# Minibinder mutants against an EthD domain-containing protein

Target, an EthD domain-containing protein: MTKHVFMIITEAPSPEEEEAFEAWYVGQHMPDVLAVPGFTAAQRYRLAPDPDLPGAPMRFLTIYEMECDDRTAVMAEVRRRAGTMQMPLFPGDRKSAPTTIFAEAVTDRLLAPTGE

Starting binder: MSLEELRAELEVLLKRRLWLKIAYRRLVENAKGTPEAGEQIAEYKALRAAVNEQIRRVRRRIRRAERR

A model of the two together, with the target as the first chain:
């Protein structure tokens, strides 16, 4: 098995929907993705605001860690479950396709020296 | 499970409970008077009850982990 990451940038459909979307994403969606065999961990980050775009919607990066032999098969299962009771989608989603990135690990984790 | 892992699980469960509350409110607002809404309403109530039980279990585990 090899290690990969799946990274996705999302935003709520509108500012009014931010609380609902984040509650769904963290409380429903991330656990549902992690239930697919091949996923090992996930963490969600708030992107730093772009000072050149004041008032832009708040955006979040989610990094899913994967360990699998066939990443294409893992993602096919995600697509199969999406929209079913195993992976309910956020209702009324009208945003454009999110930015996604896949990457394979080419090193082990390098840790910072112990200290302050 | 470590205390940190239990607290992370609790945070996820609290978000799930919040989402179920929001989803239930929207369902009731949009689906008044349809039979399909009645079944969906009952399902959301059951899911919310289950998540509340999970929260109680995790909180008990956190309390045990905090006692030395």
């Amino acid at each position: 098995m090899t290690k990969h990451v799946f990274m996705i940038i999302t935003e709520a459909p509108s500012p009014e929907e931010e609380e609902a979307f984040e509650a769904w994403y963290v409380g429903q969606h991330m656990p549902d993705v992690l239930a697919v065999p091949g996923f090992t961990a996930a963490q969600r980050y708030r992107l730093a605001p772009d000072p050149d775009l004041p008032g832009a919607p708040m955006r979040f990066l989610t990094i899913y860690e994967m360990e699998c032999d066939d990443r294409t098969a893992v993602m096919a299962e995600v697509r199969r479950r999406a929209g079913t009771m195993q992976m309910p989608l956020f209702p009324g989603d009208r945003k454009s396709a999110p930015t996604t990135i896949f990457a394979e690990a080419v090193t082990d984790r390098l840790l910072a020296p112990t200290g302050e | 499970m470590s205390l940190e892992e239990l607290r992370a699980e609790l945070e996820v469960l609290l978000k799930r409970r919040l989402w179920l509350k929001i989803a239930y409110r929207r369902l009731v607002e949009n689906a008044k008077g349809t039979p399909e809404a009645g079944e969906q309403i009952a399902e959301y109530k059951a899911l919310r009850a289950a998540v509340n039980e999970q929260i109680r279990r995790v909180r008990r585990r956190i309390r045990r982990a905090e006692r030395r």

All structures and binding outcomes here are computed predictions, and none has been checked by experiment.

## 1. K15R, W19Y, I22L, E43L

On binder helix 1, K15 rests against target A23 and V26, I22 against A20, and W19 against A20, A23, W24, F90 and P91. E43, on helix 2, grazes target M85. If these four replacements are applied, predicted binding drops sharply, and the starting binder remains the parent sequence.

The mutant has no reliable placement on the target. Tyrosine, smaller and more polar than tryptophan, may cover that hydrophobic patch poorly, though the other replacements could contribute.

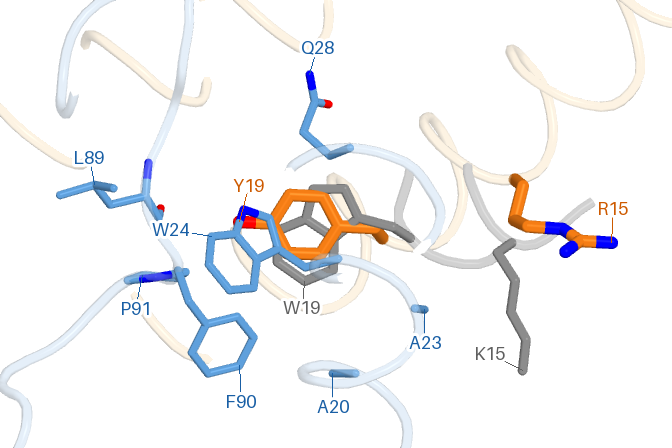
W19Y and K15R, with old side chains gray, new ones orange and target residues, including A23, W24, F90 and P91, blue. Here and below, any dashes link polar atoms that lie close in one sampled model; the text follows the consensus of the predictions, so the two can differ.

## 2. V12M, K15M, R26K

Binder V12 brushes target V26, G27 and P31, K15 lies against A23 and V26, and R26 forms a salt bridge with target E17. Introducing these replacements is predicted to leave binding about the same, so they are not kept.

M12 settles against target P31, and M15 keeps the lysine's contacts, suggesting that position 15 needs packing more than charge. K26 loses the salt bridge and only grazes target P91. Binder R16 moves its hydrogen bond from target Q28 to the G27 backbone. Gains and losses may cancel.

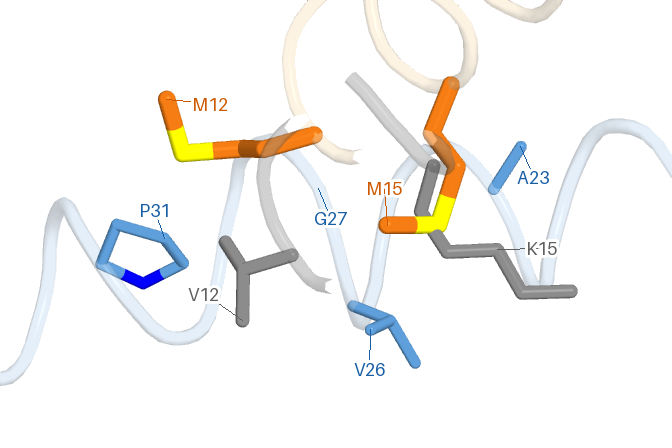
K15M and V12M beside target A23, V26, G27 and P31.

## 3. N30A, A31S, L47Q, V51T

Binder N30 and A31 sit on helix 1, L47 and V51 on helix 2, and none has a lasting target contact. Against the parent sequence, the predicted binding advantage goes to the mutant, which becomes the new parent.

The new residues also stay off the target, so contacts do not explain the gain. Alanine favors a helix more than asparagine does, which might help, but no single replacement can be credited.

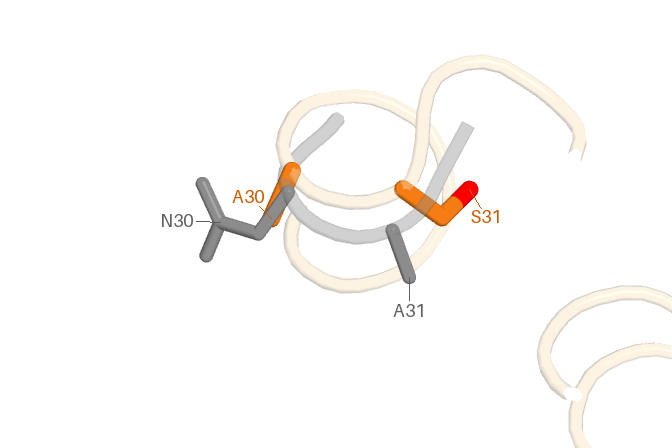
N30A and A31S, with no target residue close enough to draw.

## 4. K15H, V28A, N52Q

Binder K15 contacts target A23 and V26, while binder V28 (helix 1) and N52 (helix 2) lie outside the interface. Given these replacements, the mutant is expected to surpass the parent sequence in binding, and all three carry forward.

H15 meets the same two target residues, and A28 and Q52 gain no steady contacts. A compact ring may suit this small nonpolar surface better than a flexible lysine, although its effect is not isolated.

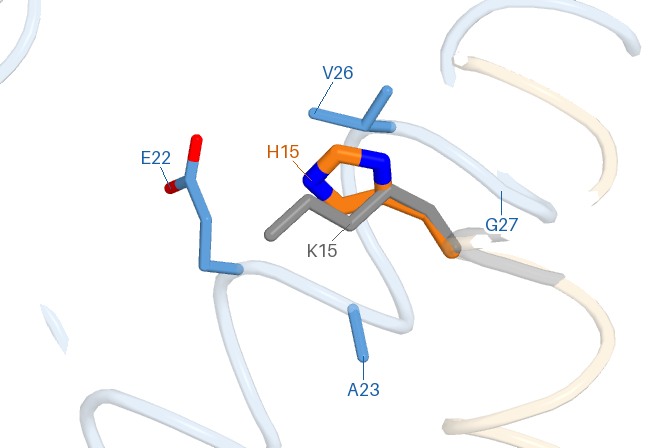
K15H beside target E22, A23, V26 and G27.

## 5. L6A, G38R, V58A

Binder L6 on helix 1 and G38 and V58 on helix 2 have no steady partner on the target. If these replacements are applied, modelled binding stays roughly flat, and the parent sequence is retained.

None of the new side chains engages the target. These positions appear to tolerate this combination of trimmed hydrophobic groups and added charge.

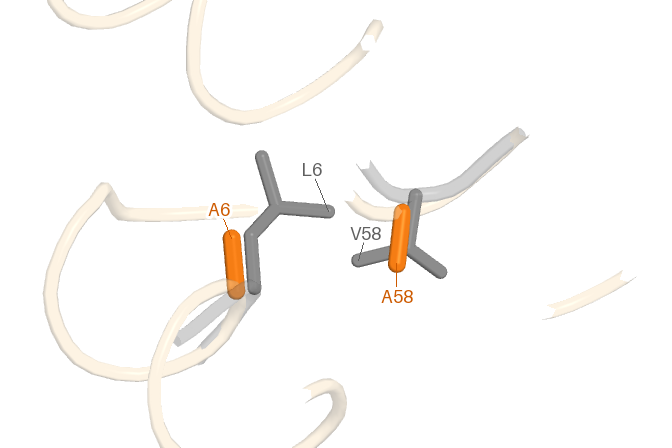
L6A and V58A, with no target residue near enough to show.

## 6. V12M, R16Q, I22V, R26Y

Binder R16 lies over target G27 and hydrogen-bonds to Q28. V12 skims the edge of the site, I22 covers target A20, and R26 pairs with E17. Introducing these replacements is predicted to lower binding greatly, and the mutant is dropped.

No dependable bound arrangement emerges. Mutant 2 tolerates V12M and a lost salt bridge, so suspicion falls on the shorter side chains at 16 and 22, or on the bulky tyrosine.

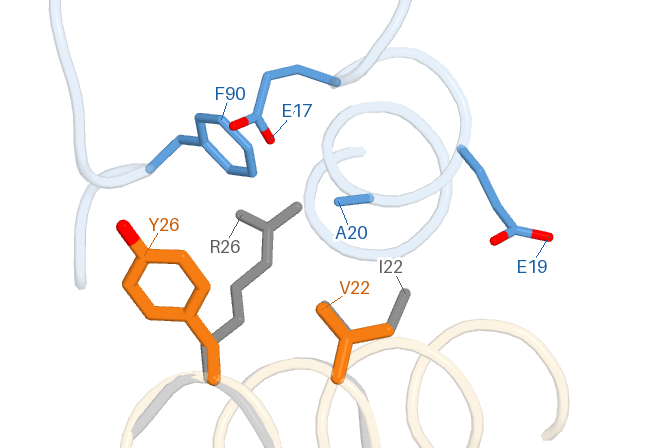
R26Y and I22V laid onto the parent's pose, near target E17, E19, A20 and F90.

## 7. R16L, L18G, I22L

Binder R16 engages target G27 and Q28, L18 leans on E19 and A23, and I22 sits on A20. In predicted binding, the parent sequence holds a large advantage over this mutant and stays.

The mutant cannot be placed with confidence. A leucine side chain at 16 cannot hydrogen-bond, while glycine at 18 removes packing surface and tends to loosen a helix. Either could undermine the interface.

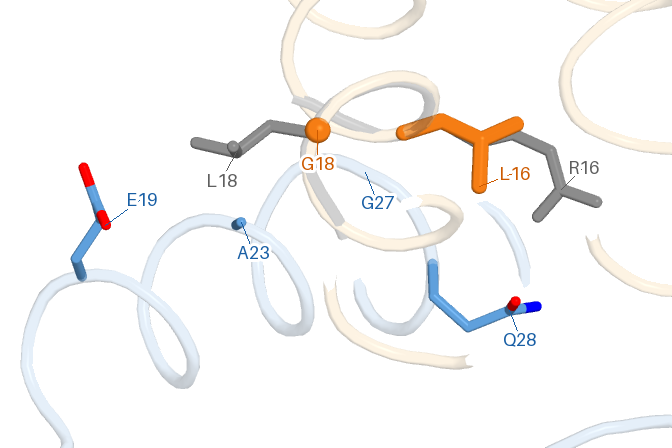
R16L and L18G laid onto the parent's pose, near target E19, A23, G27 and Q28.

## 8. H15A, K21Q, Q40Y, E66L

Binder H15 touches target A23 and V26, whereas K21 (helix 1), Q40 and E66 (helix 2) make no lasting contact. Given these replacements, the mutant is expected to fall far short of the parent sequence in binding and is set aside.

A15 still reaches target V26 but loses A23. A methyl group is probably too small to span both, though the three replacements outside the interface may add to the loss.

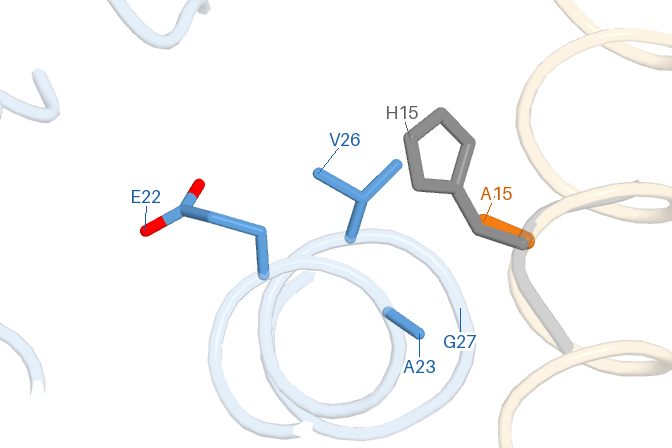
H15A beside target E22, A23, V26 and G27.

## 9. H15M, R16P, L18Q, W19Y

These binder residues form the middle of the interface: H15, L18 and W19 surround target A23, and R16 bonds to target Q28. If all four are replaced, computed binding goes down steeply, leaving the parent sequence in place.

The mutant's position on the target is uncertain. Proline is a likely cause, since it breaks helical backbone hydrogen bonding, and the more polar Q18 and Y19 may weaken packing too.

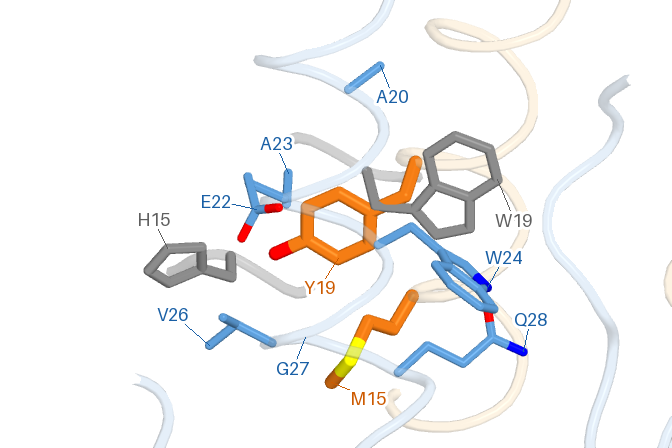
W19Y and H15M with target residues including A20, A23, W24 and V26.

## 10. H15N, R16S, R26M

Binder H15 meets target A23 and V26, R16 meets G27 and Q28, and R26 pairs with E17. Introducing these replacements is expected to lower binding severely, so none is kept.

The binder shifts. N15 only brushes target G27 and Q28, and S16 brushes Q28, M85 and P88. M26 rests on target E19 and A20, and W19 picks up Q28. Losing both polar links may let the helix slide out of register.

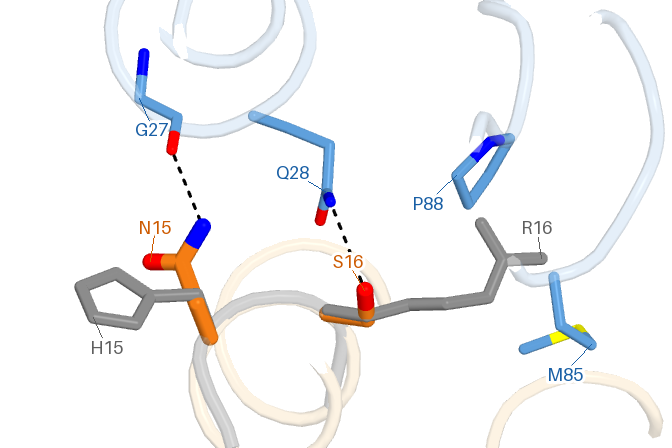
H15N and R16S near target G27, Q28, M85 and P88, with the old binder laid onto the new pose.

## 11. H15Y, R16F, I22V

Binder H15 lies on target A23 and V26, R16 reaches G27 and Q28, and I22 covers A20. Between mutant and parent sequence, predicted binding heavily favors the parent, which is retained.

No trustworthy complex is found. Two large neighboring rings may crowd the target helix, and phenylalanine cannot supply the arginine's hydrogen bond.

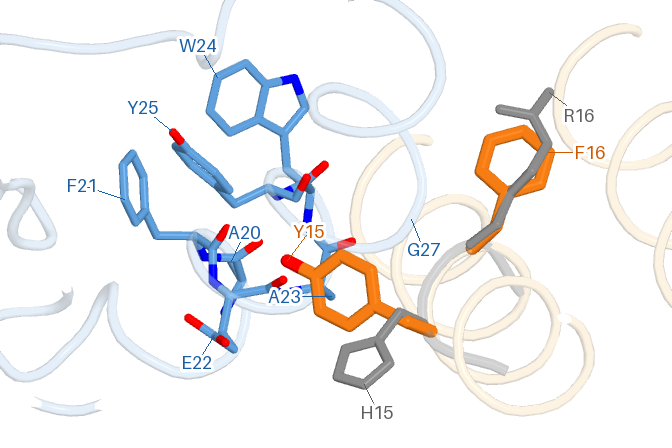
H15Y and R16F laid onto the parent's pose, with target residues including E22, A23, W24 and G27.

## 12. V12R, W19F, R26S

Binder V12 grazes target V26, G27 and P31, W19 covers the patch around W24 and F90, and R26 pairs with E17. Given these replacements, the mutant is expected to bind far less well than the parent sequence and is discarded.

Its binding mode is unresolved. Phenylalanine lacks the breadth of tryptophan, so aromatic character alone may not suffice, although R12 and S26 cloud that reading.

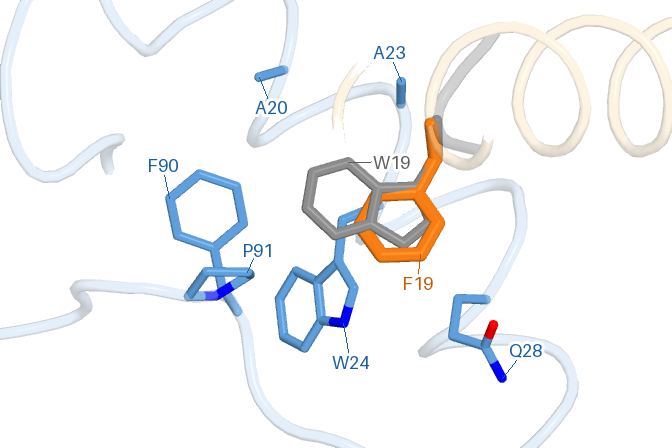
W19F beside target A20, A23, W24, Q28, F90 and P91.

## 13. V12A, A23M, A50R

Binder V12 lightly touches target V26, G27 and P31. The binder's own A23 (helix 1) and A50 (helix 2) have no steady target contact. If these replacements are applied, predicted binding falls a long way, and the parent sequence stands.

A12 loses only the faint contact with target P31, while M23 and R50 stay off the target. The contacts do not account for so large a loss.

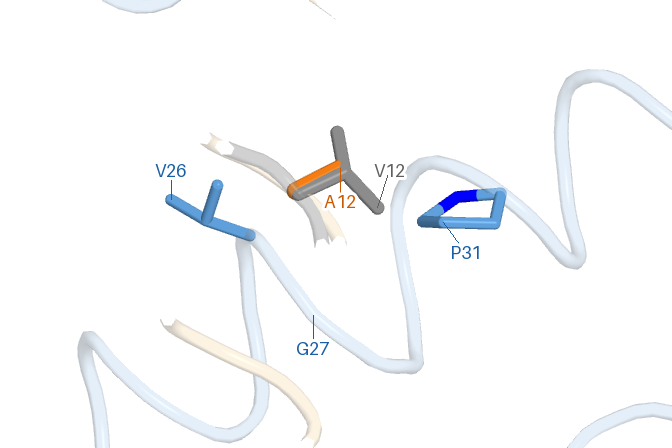
V12A beside target V26, G27 and P31.

## 14. V12P, I22S, R26K

Binder V12 skims target V26, G27 and P31, I22 rests on A20, and R26 pairs with E17. Introducing these replacements lowers modelled binding drastically, so they go no further.

P12 keeps the light contacts and K26 holds the salt bridge this time, but S22 scarcely reaches target A20. Lost hydrophobic packing and a proline within helix 1 are both plausible causes.

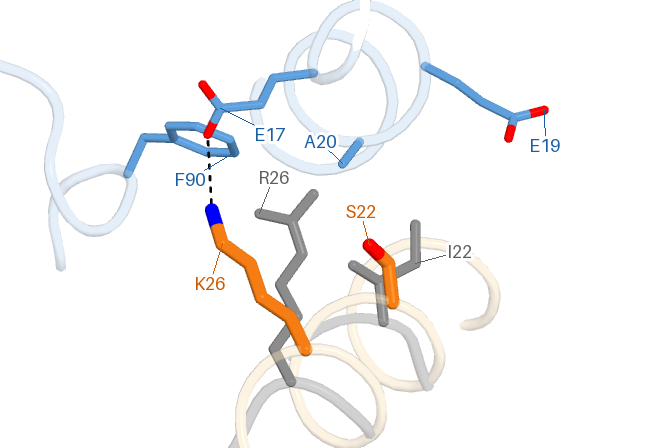
R26K and I22S beside target E17, E19, A20 and F90.

## 15. V12M, R16M, L18I

Binder V12 borders target P31, R16 engages G27 and Q28, and L18 lies against E19 and A23. The predicted binding comparison goes to the parent sequence by a wide margin, and it stays.

The mutant finds no convincing fit. With V12M tolerated in mutant 2, likelier causes are the loss of the arginine's polar tip or the different branching of isoleucine at 18.

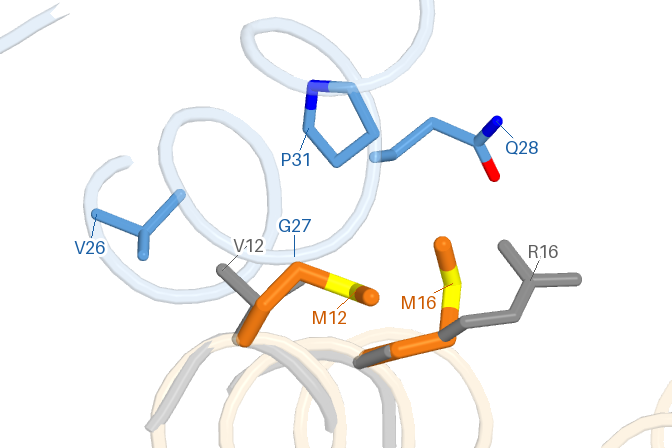
R16M and V12M laid onto the parent's pose, near target V26, G27, Q28 and P31.

## 16. H15K, A28V, A50E, T51V

Three of these replacements restore starting residues, while A50E is new. Only binder H15 steadily touches the target, at A23 and V26. Given this set, the mutant is expected to fall short of the parent sequence in binding and is not adopted.

K15 keeps both contacts and the others gain none, so contacts leave the decline unexplained. The result is consistent with undoing part of the gains of mutants 3 and 4, though A50E may matter too.

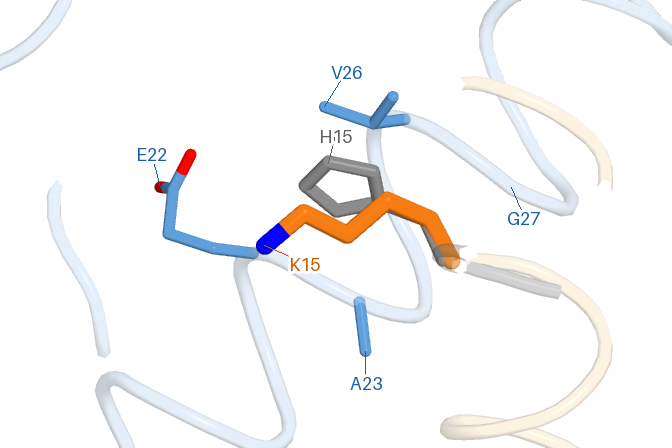
H15K beside target E22, A23, V26 and G27.

## 17. W19Y, I22E, R26N

Binder W19 spans target A20, A23, W24, F90 and P91, I22 covers A20, and R26 pairs with E17. If these replacements are applied, predicted binding plunges, and the parent sequence is kept.

Y19 contacts target A23, W24 and Q28 but gives up A20, F90 and P91. E22 and N26 lose steady contact altogether. Tyrosine seems unable to bridge the target's helix and loop, and the new glutamate may be repelled by target E17 and E19.

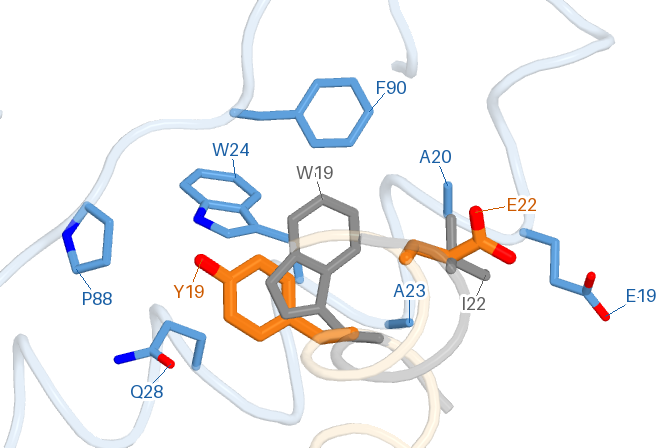
W19Y and I22E with target residues including E19, A20, A23, W24 and Q28.

## Final design and what the target favors

Mutant 4 has the best predicted binding and a confidently modelled interface. It differs from the start by K15H, V28A, N30A, A31S, L47Q, V51T and N52Q.

Final binder: MSLEELRAELEVLLHRRLWLKIAYRRLAEASKGTPEAGEQIAEYKAQRAATQEQIRRVRRRIRRAERR

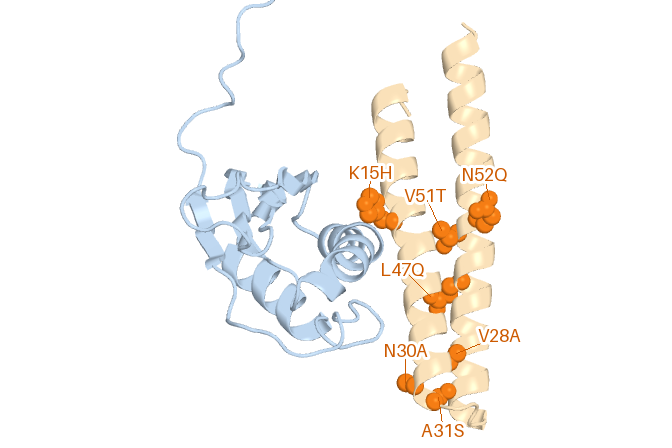
The final complex, with the target pale blue, the binder pale orange and side chains that differ from the start as orange spheres.

The predictions favor an interface carried by one face of binder helix 1, although every mutant combines replacements, so individual roles are inferred. At its center, tryptophan at 19 joins target A20, A23 and W24 to loop residues F90 and P91, and arginine at 16 covers target G27 while donating a hydrogen bond. Hydrophobic L18 and I22 cover the target's small alanines. Every mutant that alters any of these four positions is predicted to bind far worse.

Binder position 15 suits a side chain that spans target A23 and V26, with histidine in the best design. A positive residue at 26 can pair with target E17, though one mutant loses that bridge at no net predicted cost. The predictions argue against proline or glycine in the contact helix, very small residues at 15 and polar ones at 22. Both improvements preserve the existing contacts and mostly change residues outside the interface.